The target is a CARD domain-containing protein from Poeciliinae, possibly just one domain of it.

Target sequence: MNLVPVRPKFVEKVSEEILKRLLDDLLSDGVFNHSEIEGILQKNPIRADKARDTIDAVMNKGQRACRLMIKRLHHRDPTLSNQKKLNI

Starting binder: SPEEALRFQAELFKILFEYFEKQFPELAEFVRENSGEGLGEFAEENGLDETLRELAESYLRYLQSQ

In silico complex, binder last:
Amino acid sequence: MNLVPVRPKFVEKVSEEILKRLLDDLLSDGVFNHSEIEGILQKNPIRADKARDTIDAVMNKGQRACRLMIKRLHHRDPTLSNQKKLNI
Amino acid sequence: SPEEALRFQAELFKILFEYFEKQFPELAEFVRENSGEGLGEFAEENGLDETLRELAESYLRYLQSQ
Repeated sequence: MNLVPVRPKFVEKVSEEILKRLLDDLLSDGVFNHSEIEGILQKNPIRADKARDTIDAVMNKGQRACRLMIKRLHHRDPTLSNQKKLNI
Repeated sequence: SPEEALRFQAELFKILFEYFEKQFPELAEFVRENSGEGLGEFAEENGLDETLRELAESYLRYLQSQ
């Protein structure tokens, strides 16, 4: 299952805080290494470009990586509670 | 805003799980009809890998939240 259907909404709407947390989760899952994450964040000063680079890199890594990203984005509730607490 | 964050999640996962239903119609039907019961056995019998099984579990939670 790929991420093409959600790419527009993800790029348009994902917050920088959710994005950085997602990158940390994907590091833990072994989808990205530290160098790749640093590259995404440093190459792309604009939030939408960070989001584009992230989702495109995940799609290029294959279906397992895409499923892991979906799992991490769907993790219930800590995102909503943390967003209120963190004012994102 | 909190409202924007909630809308983002709802819109994103509606798109994702509608696409899941089209890509894995038999798995989606199994989850809906059995309320997720026996998903482990179904996954083993059909050779589903762990990430697809976890995605099906996420789909169950999505259905339960509707």

Nothing here comes from a binding experiment; structures and outcomes alike are computed predictions.

## Design 1: positions 16, 54 and 58

The binder takes valine in place of Leu16, asparagine in place of Glu54 and glutamate in place of Ser58, for a predicted gain. Valine, in helix 1, keeps leucine's contacts with target Met1, Val6 and Ile70. In helix 4, Asn54 gives up a salt bridge to target Lys71, while the longer Glu58 adds a hydrogen bond to target His74. Binder Gln9 also finds the backbone of that histidine. The new hydrogen bonds may outweigh the missing salt bridge, though no mutation is isolated. All three enter the baseline.

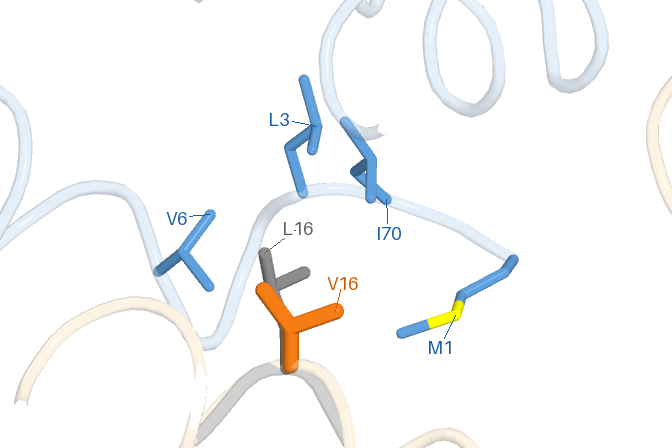
Valine (orange) in place of binder Leu16 (gray), with target Met1, Leu3, Val6 and Ile70 in blue. Dashes in these pictures mark polar contacts in a single prediction; the discussion ignores those that don't recur across predictions.

## Design 2: position 9

Histidine in place of Gln9 is expected to help. It keeps the hydrogen bond to the backbone of target His74 and the contact with target Pro78, and now also rests against His74. A ring plausibly offers more packing surface while still donating the bond. His9 is carried forward.

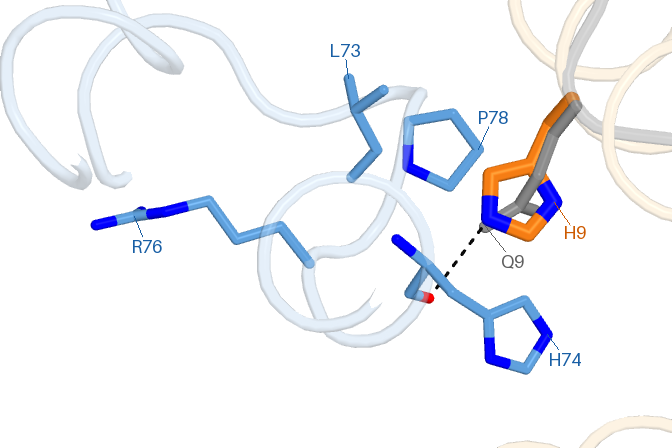
Histidine in place of Gln9, with target Leu73, His74, Arg76 and Pro78.

## Design 3: positions 16 and 58

Leucine in place of Val16 and serine in place of Glu58 give a large predicted loss. Leucine meets the same target residues as valine, whereas serine drops glutamate's hydrogen bonds to target His74 and His75 and its contact with Lys71. That makes position 58 the likelier cause, without proving it. The baseline stands.

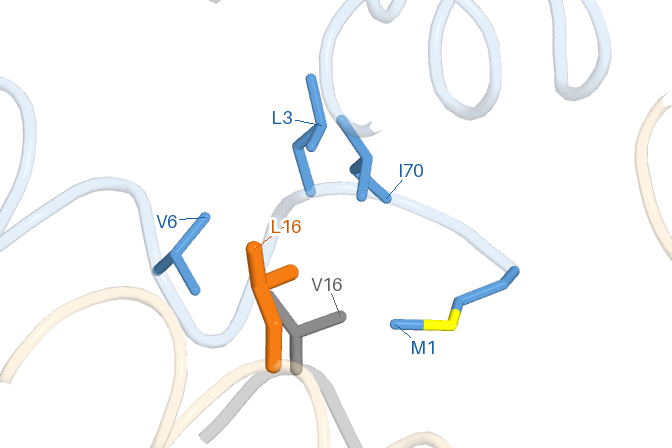
Leucine in place of Val16, with target Met1, Leu3, Val6 and Ile70.

## Design 4: positions 12, 17 and 54

Alanine in place of Leu12, glutamate in place of Phe17 and histidine in place of Asn54 are expected to hurt badly. In the baseline, Leu12 covers target Val6, Lys9 and Phe10, Phe17 lies against target His74, and Asn54 meets target Lys71. The variant cannot be placed reliably, so stripped hydrophobic packing is only a plausible explanation. None is kept.

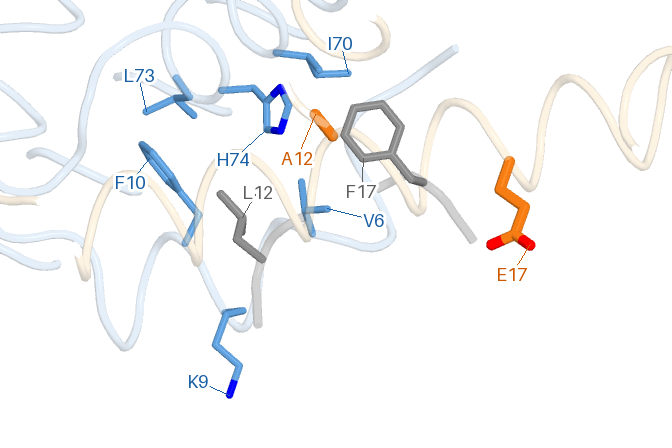
Alanine in place of Leu12 and glutamate in place of Phe17, overlaid on the earlier pose, with target Val6, Phe10 and His74.

## Design 5: positions 8 and 51

With asparagine in place of Phe8 and serine in place of Thr51, there is a predicted gain. Phenylalanine spans target Phe10, Lys13, Val14 and Ile18; asparagine reaches only Lys13. Serine preserves threonine's hydrogen bond to target Arg67. Elsewhere, binder Leu12, Tyr19 and Leu55 pick up target Leu73, Asn2 and Arg67 respectively, while binder His9 loses its hydrogen bond. Removing bulk may let the helices settle differently. Both mutations join the baseline.

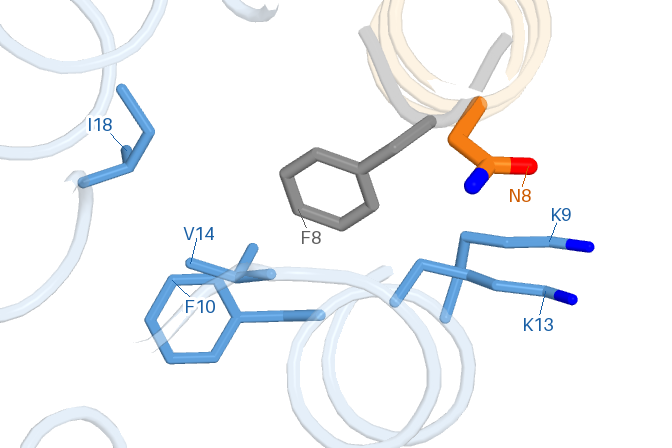
Asparagine in place of Phe8, with target Phe10, Lys13, Val14 and Ile18.

## Design 6: positions 12 and 15

Arginine in place of Leu12 and serine in place of Ile15 bring a large predicted loss. Leu12 sits among target Val6, Lys9, Phe10 and Leu73, and Ile15 covers target Pro5 and Val6. No dependable complex emerges, but a positive charge probably suits this greasy, lysine-edged patch poorly, and serine offers it little. The baseline is unchanged.

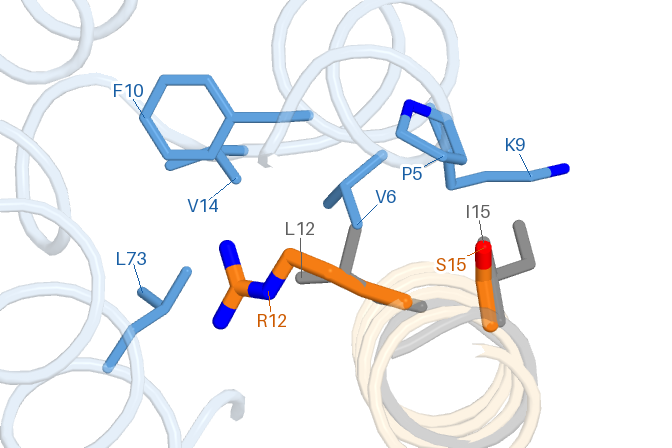
Arginine in place of Leu12 and serine in place of Ile15, overlaid on the earlier pose, with target Pro5, Val6, Lys9 and Phe10.

## Design 7: positions 8 and 24

Leucine in place of Asn8, together with asparagine in place of Phe24, is expected to hurt considerably. Leucine keeps target Lys13 and adds Lys9. Position 24, in a loop, gives up a glancing contact with target Arg67, and binder Leu55 also leaves that arginine. These modest shifts do not explain so large an effect. Neither mutation stays.

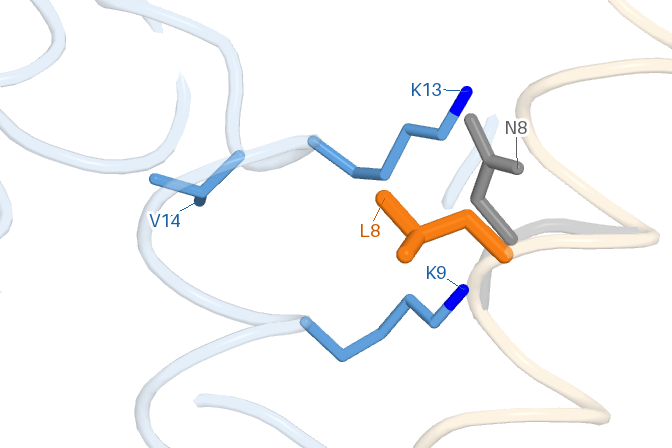
Leucine in place of Asn8, with target Lys9, Lys13 and Val14.

## Design 8: positions 6, 9 and 58

Serine in place of Leu6 and leucine in place of both His9 and Glu58 produce a large predicted loss. Ser6 only grazes target Thr79, where leucine rested. Leu9 trades target His74 and Pro78 for Ile18 and Asp77, and the Leu58 side chain cannot hydrogen-bond to target His74 or His75. Binder Phe17 and Arg61 also leave those histidines, so the damage may be distributed. The baseline holds.

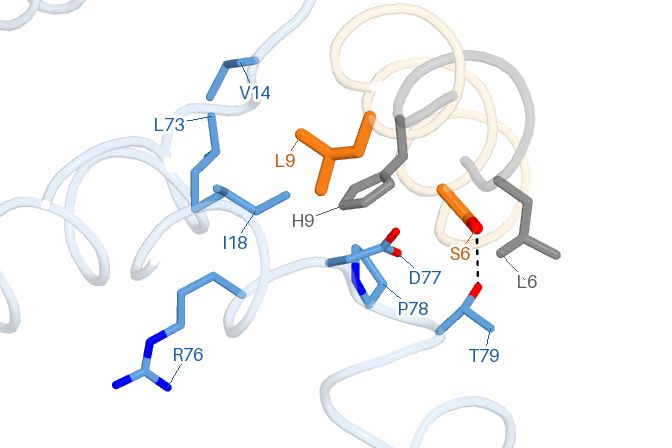
Leucine in place of His9 and serine in place of Leu6, with target Ile18, Asp77, Pro78 and Thr79.

## Design 9: position 58

On its own, serine in place of Glu58 is expected to hurt. The short side chain merely brushes target Lys71, His74 and His75, and the hydrogen bonds to the histidines disappear, as does binder Arg61's contact with His75. Glutamate's reach appears useful in this baseline, and it remains.

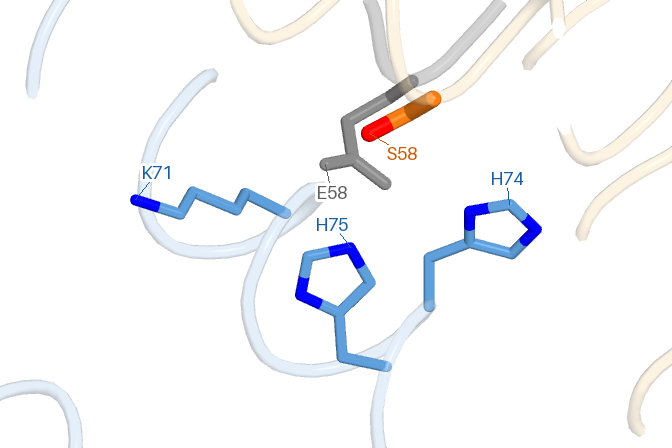
Serine in place of Glu58, with target Lys71, His74 and His75.

## Design 10: positions 4 and 13

Phenylalanine in place of Glu4 and asparagine in place of Phe13 lead to a large predicted loss. Glu4 hardly reaches target Lys13, but Phe13 leans on target Leu73 and His74, where a polar amide may be a poor substitute. The variant's placement is too uncertain to check this, and it is set aside.

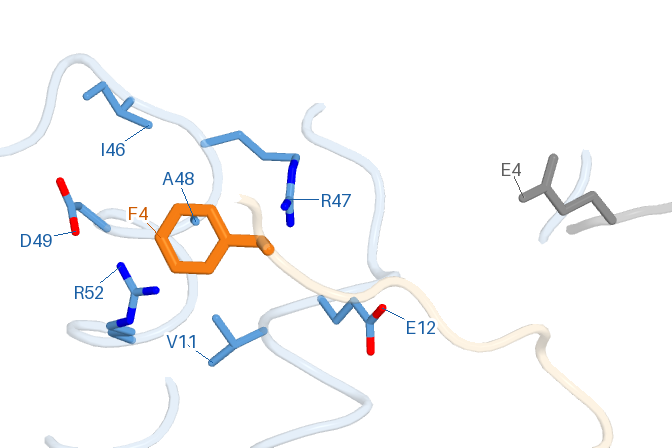
Phenylalanine in place of Glu4, overlaid on the earlier pose, with target Val11, Glu12, Ile46 and Arg47.

## Design 11: positions 13, 16 and 58

Valine in place of Phe13, leucine in place of Val16 and serine in place of Glu58 yield a predicted gain. Val13 keeps target His74 but vacates Leu73. Leu16 trades target Met1 for that leucine, and binder His9 now hydrogen-bonds to the Leu73 backbone and reaches target Ile18. Ser58 again forfeits the bonds to the target histidines.

The mutations at 16 and 58 are those that fare badly in design 3. The smaller Val13 may make the difference by letting helix 1 reseat, although positions 8 and 51 have also changed since then. All three pass into the baseline.

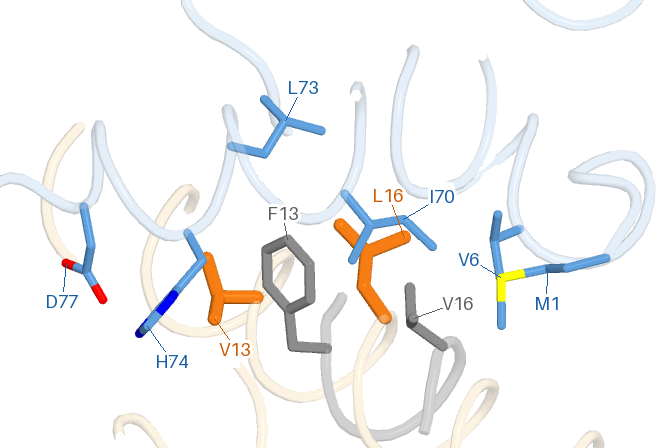
Leucine in place of Val16 and valine in place of Phe13, with target Val6, Ile70, Leu73 and His74.

## Design 12: position 12

Tryptophan in place of Leu12 is expected to hurt severely. Leucine now lies against target Phe10 and Lys13, and with tryptophan the binder finds no convincing position. The indole is probably too big, suggesting that fit matters here as well as hydrophobicity. Leu12 stays.

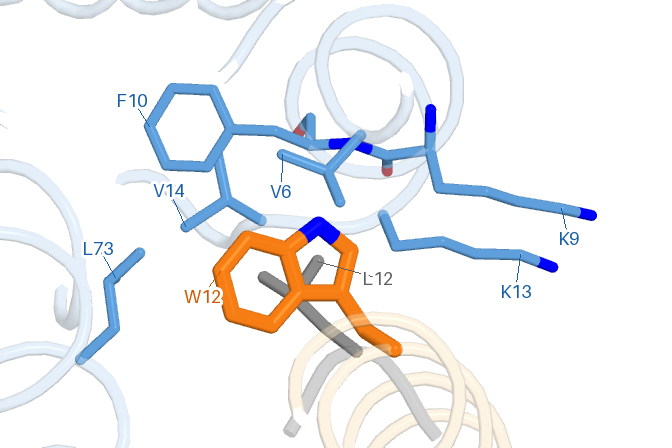
Tryptophan in place of Leu12, with target Val6, Phe10, Lys13 and Leu73.

## Design 13: positions 16, 23 and 58

Serine in place of Leu16, phenylalanine in place of Gln23 and threonine in place of Ser58 add up to a large predicted loss. Leu16 nestles among target Val6, Ile70 and Leu73, Gln23 meets target Met1, and Ser58 is marginal. Serine at that hydrophobic cluster is the natural suspect, but there is no trustworthy complex to inspect. Nothing carries forward.

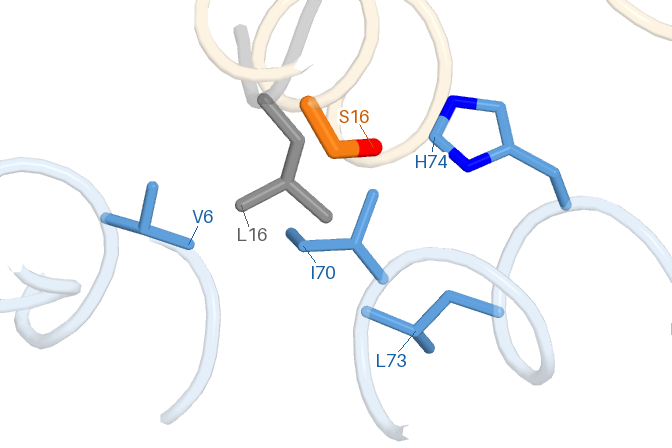
Serine in place of Leu16, with target Val6, Ile70, Leu73 and His74.

## Design 14: positions 8, 9 and 13

Phenylalanine in place of Asn8, glutamine in place of His9 and phenylalanine in place of Val13 are expected to hurt greatly. Both rings recover their original contacts, yet Gln9 lacks histidine's bond to the target Leu73 backbone and its packing with Ile18, Asp77 and Pro78. Binder Glu11 switches its salt bridge from target Lys13 back to Lys9. This fits the idea that bulky rings hold helix 1 in a less favorable seat. The baseline is retained.

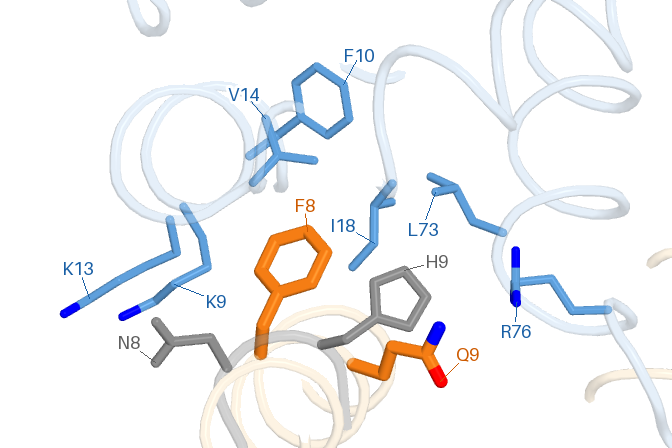
Glutamine in place of His9 and phenylalanine in place of Asn8, with target Phe10, Lys13, Ile18 and Leu73.

## Design 15: positions 8 and 51

Glutamine in place of Asn8 and tyrosine in place of Ser51 cause a large predicted loss. Asn8 touches target Lys13, while Ser51 tucks against target Arg64 and hydrogen-bonds to Arg67. Tyrosine may not fit there, though the new contacts cannot be read with confidence. Both mutations are dropped.

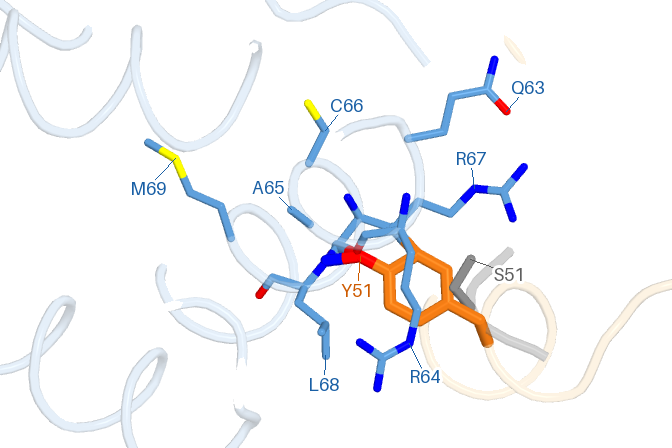
Tyrosine in place of Ser51, with target Arg64, Arg67 and Leu68.

## Design 16: positions 12 and 58

Aspartate in place of both Leu12 and Ser58 is expected to hurt badly. Ser58 scarcely engages the target, whereas Leu12 covers target Phe10, where burying a carboxylate should be costly. That remains an inference, since the variant has no well-defined placement. The baseline stands.

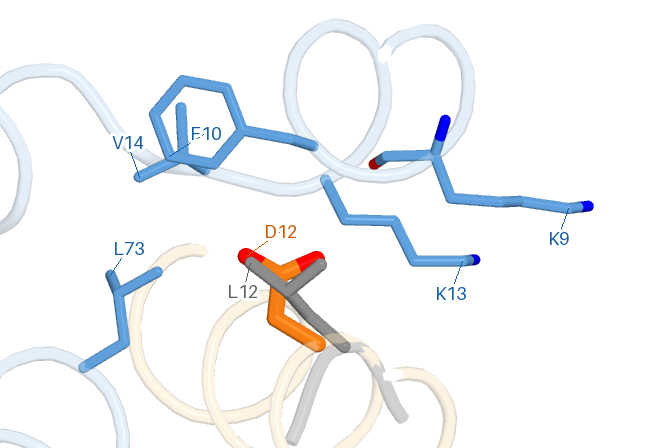
Aspartate in place of Leu12, overlaid on the earlier pose, with target Phe10, Lys13 and Leu73.

## Design 17: positions 6, 11 and 62

Arginine in place of Leu6, proline in place of Glu11 and lysine in place of Tyr62 give a large predicted loss. Leu6 covers target Pro78 and Thr79, Glu11 pairs with target Lys13, and Tyr62 meets target His74. Proline cannot make that salt bridge and may distort helix 1, but the complex is too uncertain to apportion blame. None is adopted.

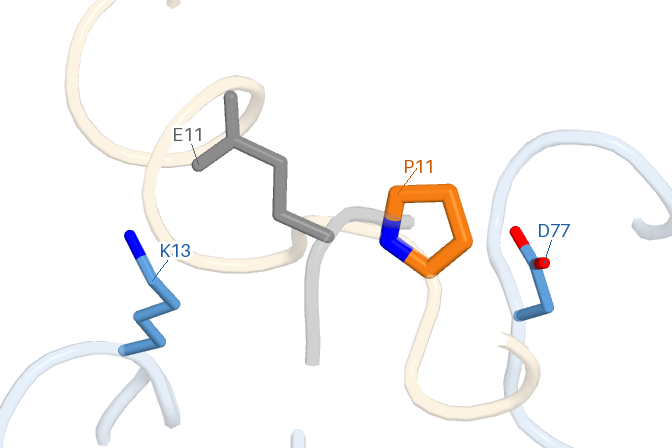
Proline in place of Glu11, overlaid on the earlier pose, with target Lys13 and Asp77.

## Design 18: positions 54 and 61

Glutamate in place of both Asn54 and Arg61 is expected to help. Asn54 makes no lasting contact, whereas Glu54 restores the salt bridge to target Lys71. Arg61 only skims target His74 and His75, whereas Glu61 hydrogen-bonds to His75. Acidic side chains seem to complement this lysine- and histidine-bearing face, and both are kept.

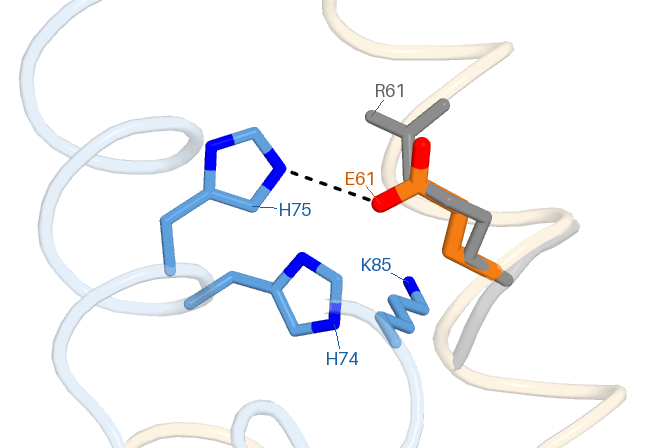
Glutamate in place of Arg61, with target His74, His75 and Lys85.

## What the predictions favor

Design 18 is the best overall, a large predicted gain over the start, with a confidently modelled interface. It differs from the starting binder at Asn8, His9, Val13, Ser51 and Glu61.

Final binder: SPEEALRNHAELVKILFEYFEKQFPELAEFVRENSGEGLGEFAEENGLDESLRELAESYLEYLQSQ

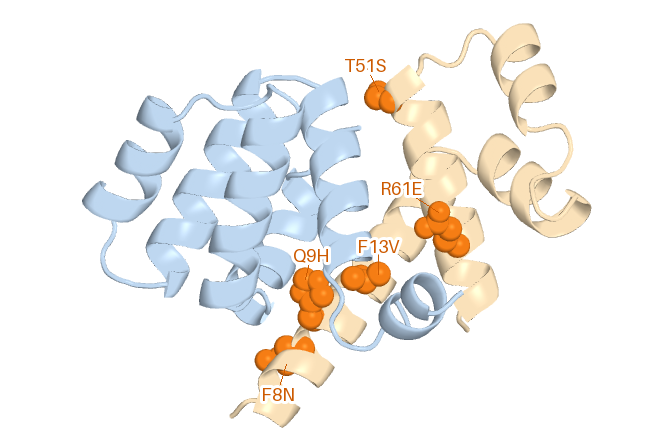
The final complex, with the target pale blue, the binder pale orange and side chains that differ from the start as orange spheres.

The predictions favor medium-sized aliphatic side chains in the middle of binder helix 1: Leu12 against target Phe10, Val13 against target His74, and Leu16 among target Val6, Ile70 and Leu73. Binder Tyr19, Phe20, Phe24 and Leu55 extend the packing around target Met1. At binder position 9 they prefer histidine, which can both pack and hydrogen-bond to the target backbone. Beside it, the better designs carry a small polar Asn8, though it is never tested alone.

Around this core, they favor acidic partners for the target's basic groups: binder Glu11 for Lys13, Asp49 for Arg67, Glu54 for Lys71 and Glu61 for His75. A small hydroxyl side chain at binder position 51 also suits Arg67. Glutamate at 58 is expected to help in one setting, but the best design does without it.

The clearest thing to avoid is replacing binder Leu12: tryptophan alone is a large predicted loss, as is every combination that shrinks or charges it. On weaker evidence, from combined mutations only, the predictions also disfavor polar residues at 13, 15 or 16, a bulky ring at 51, proline within helix 1, and a return to phenylalanines at 8 and 13.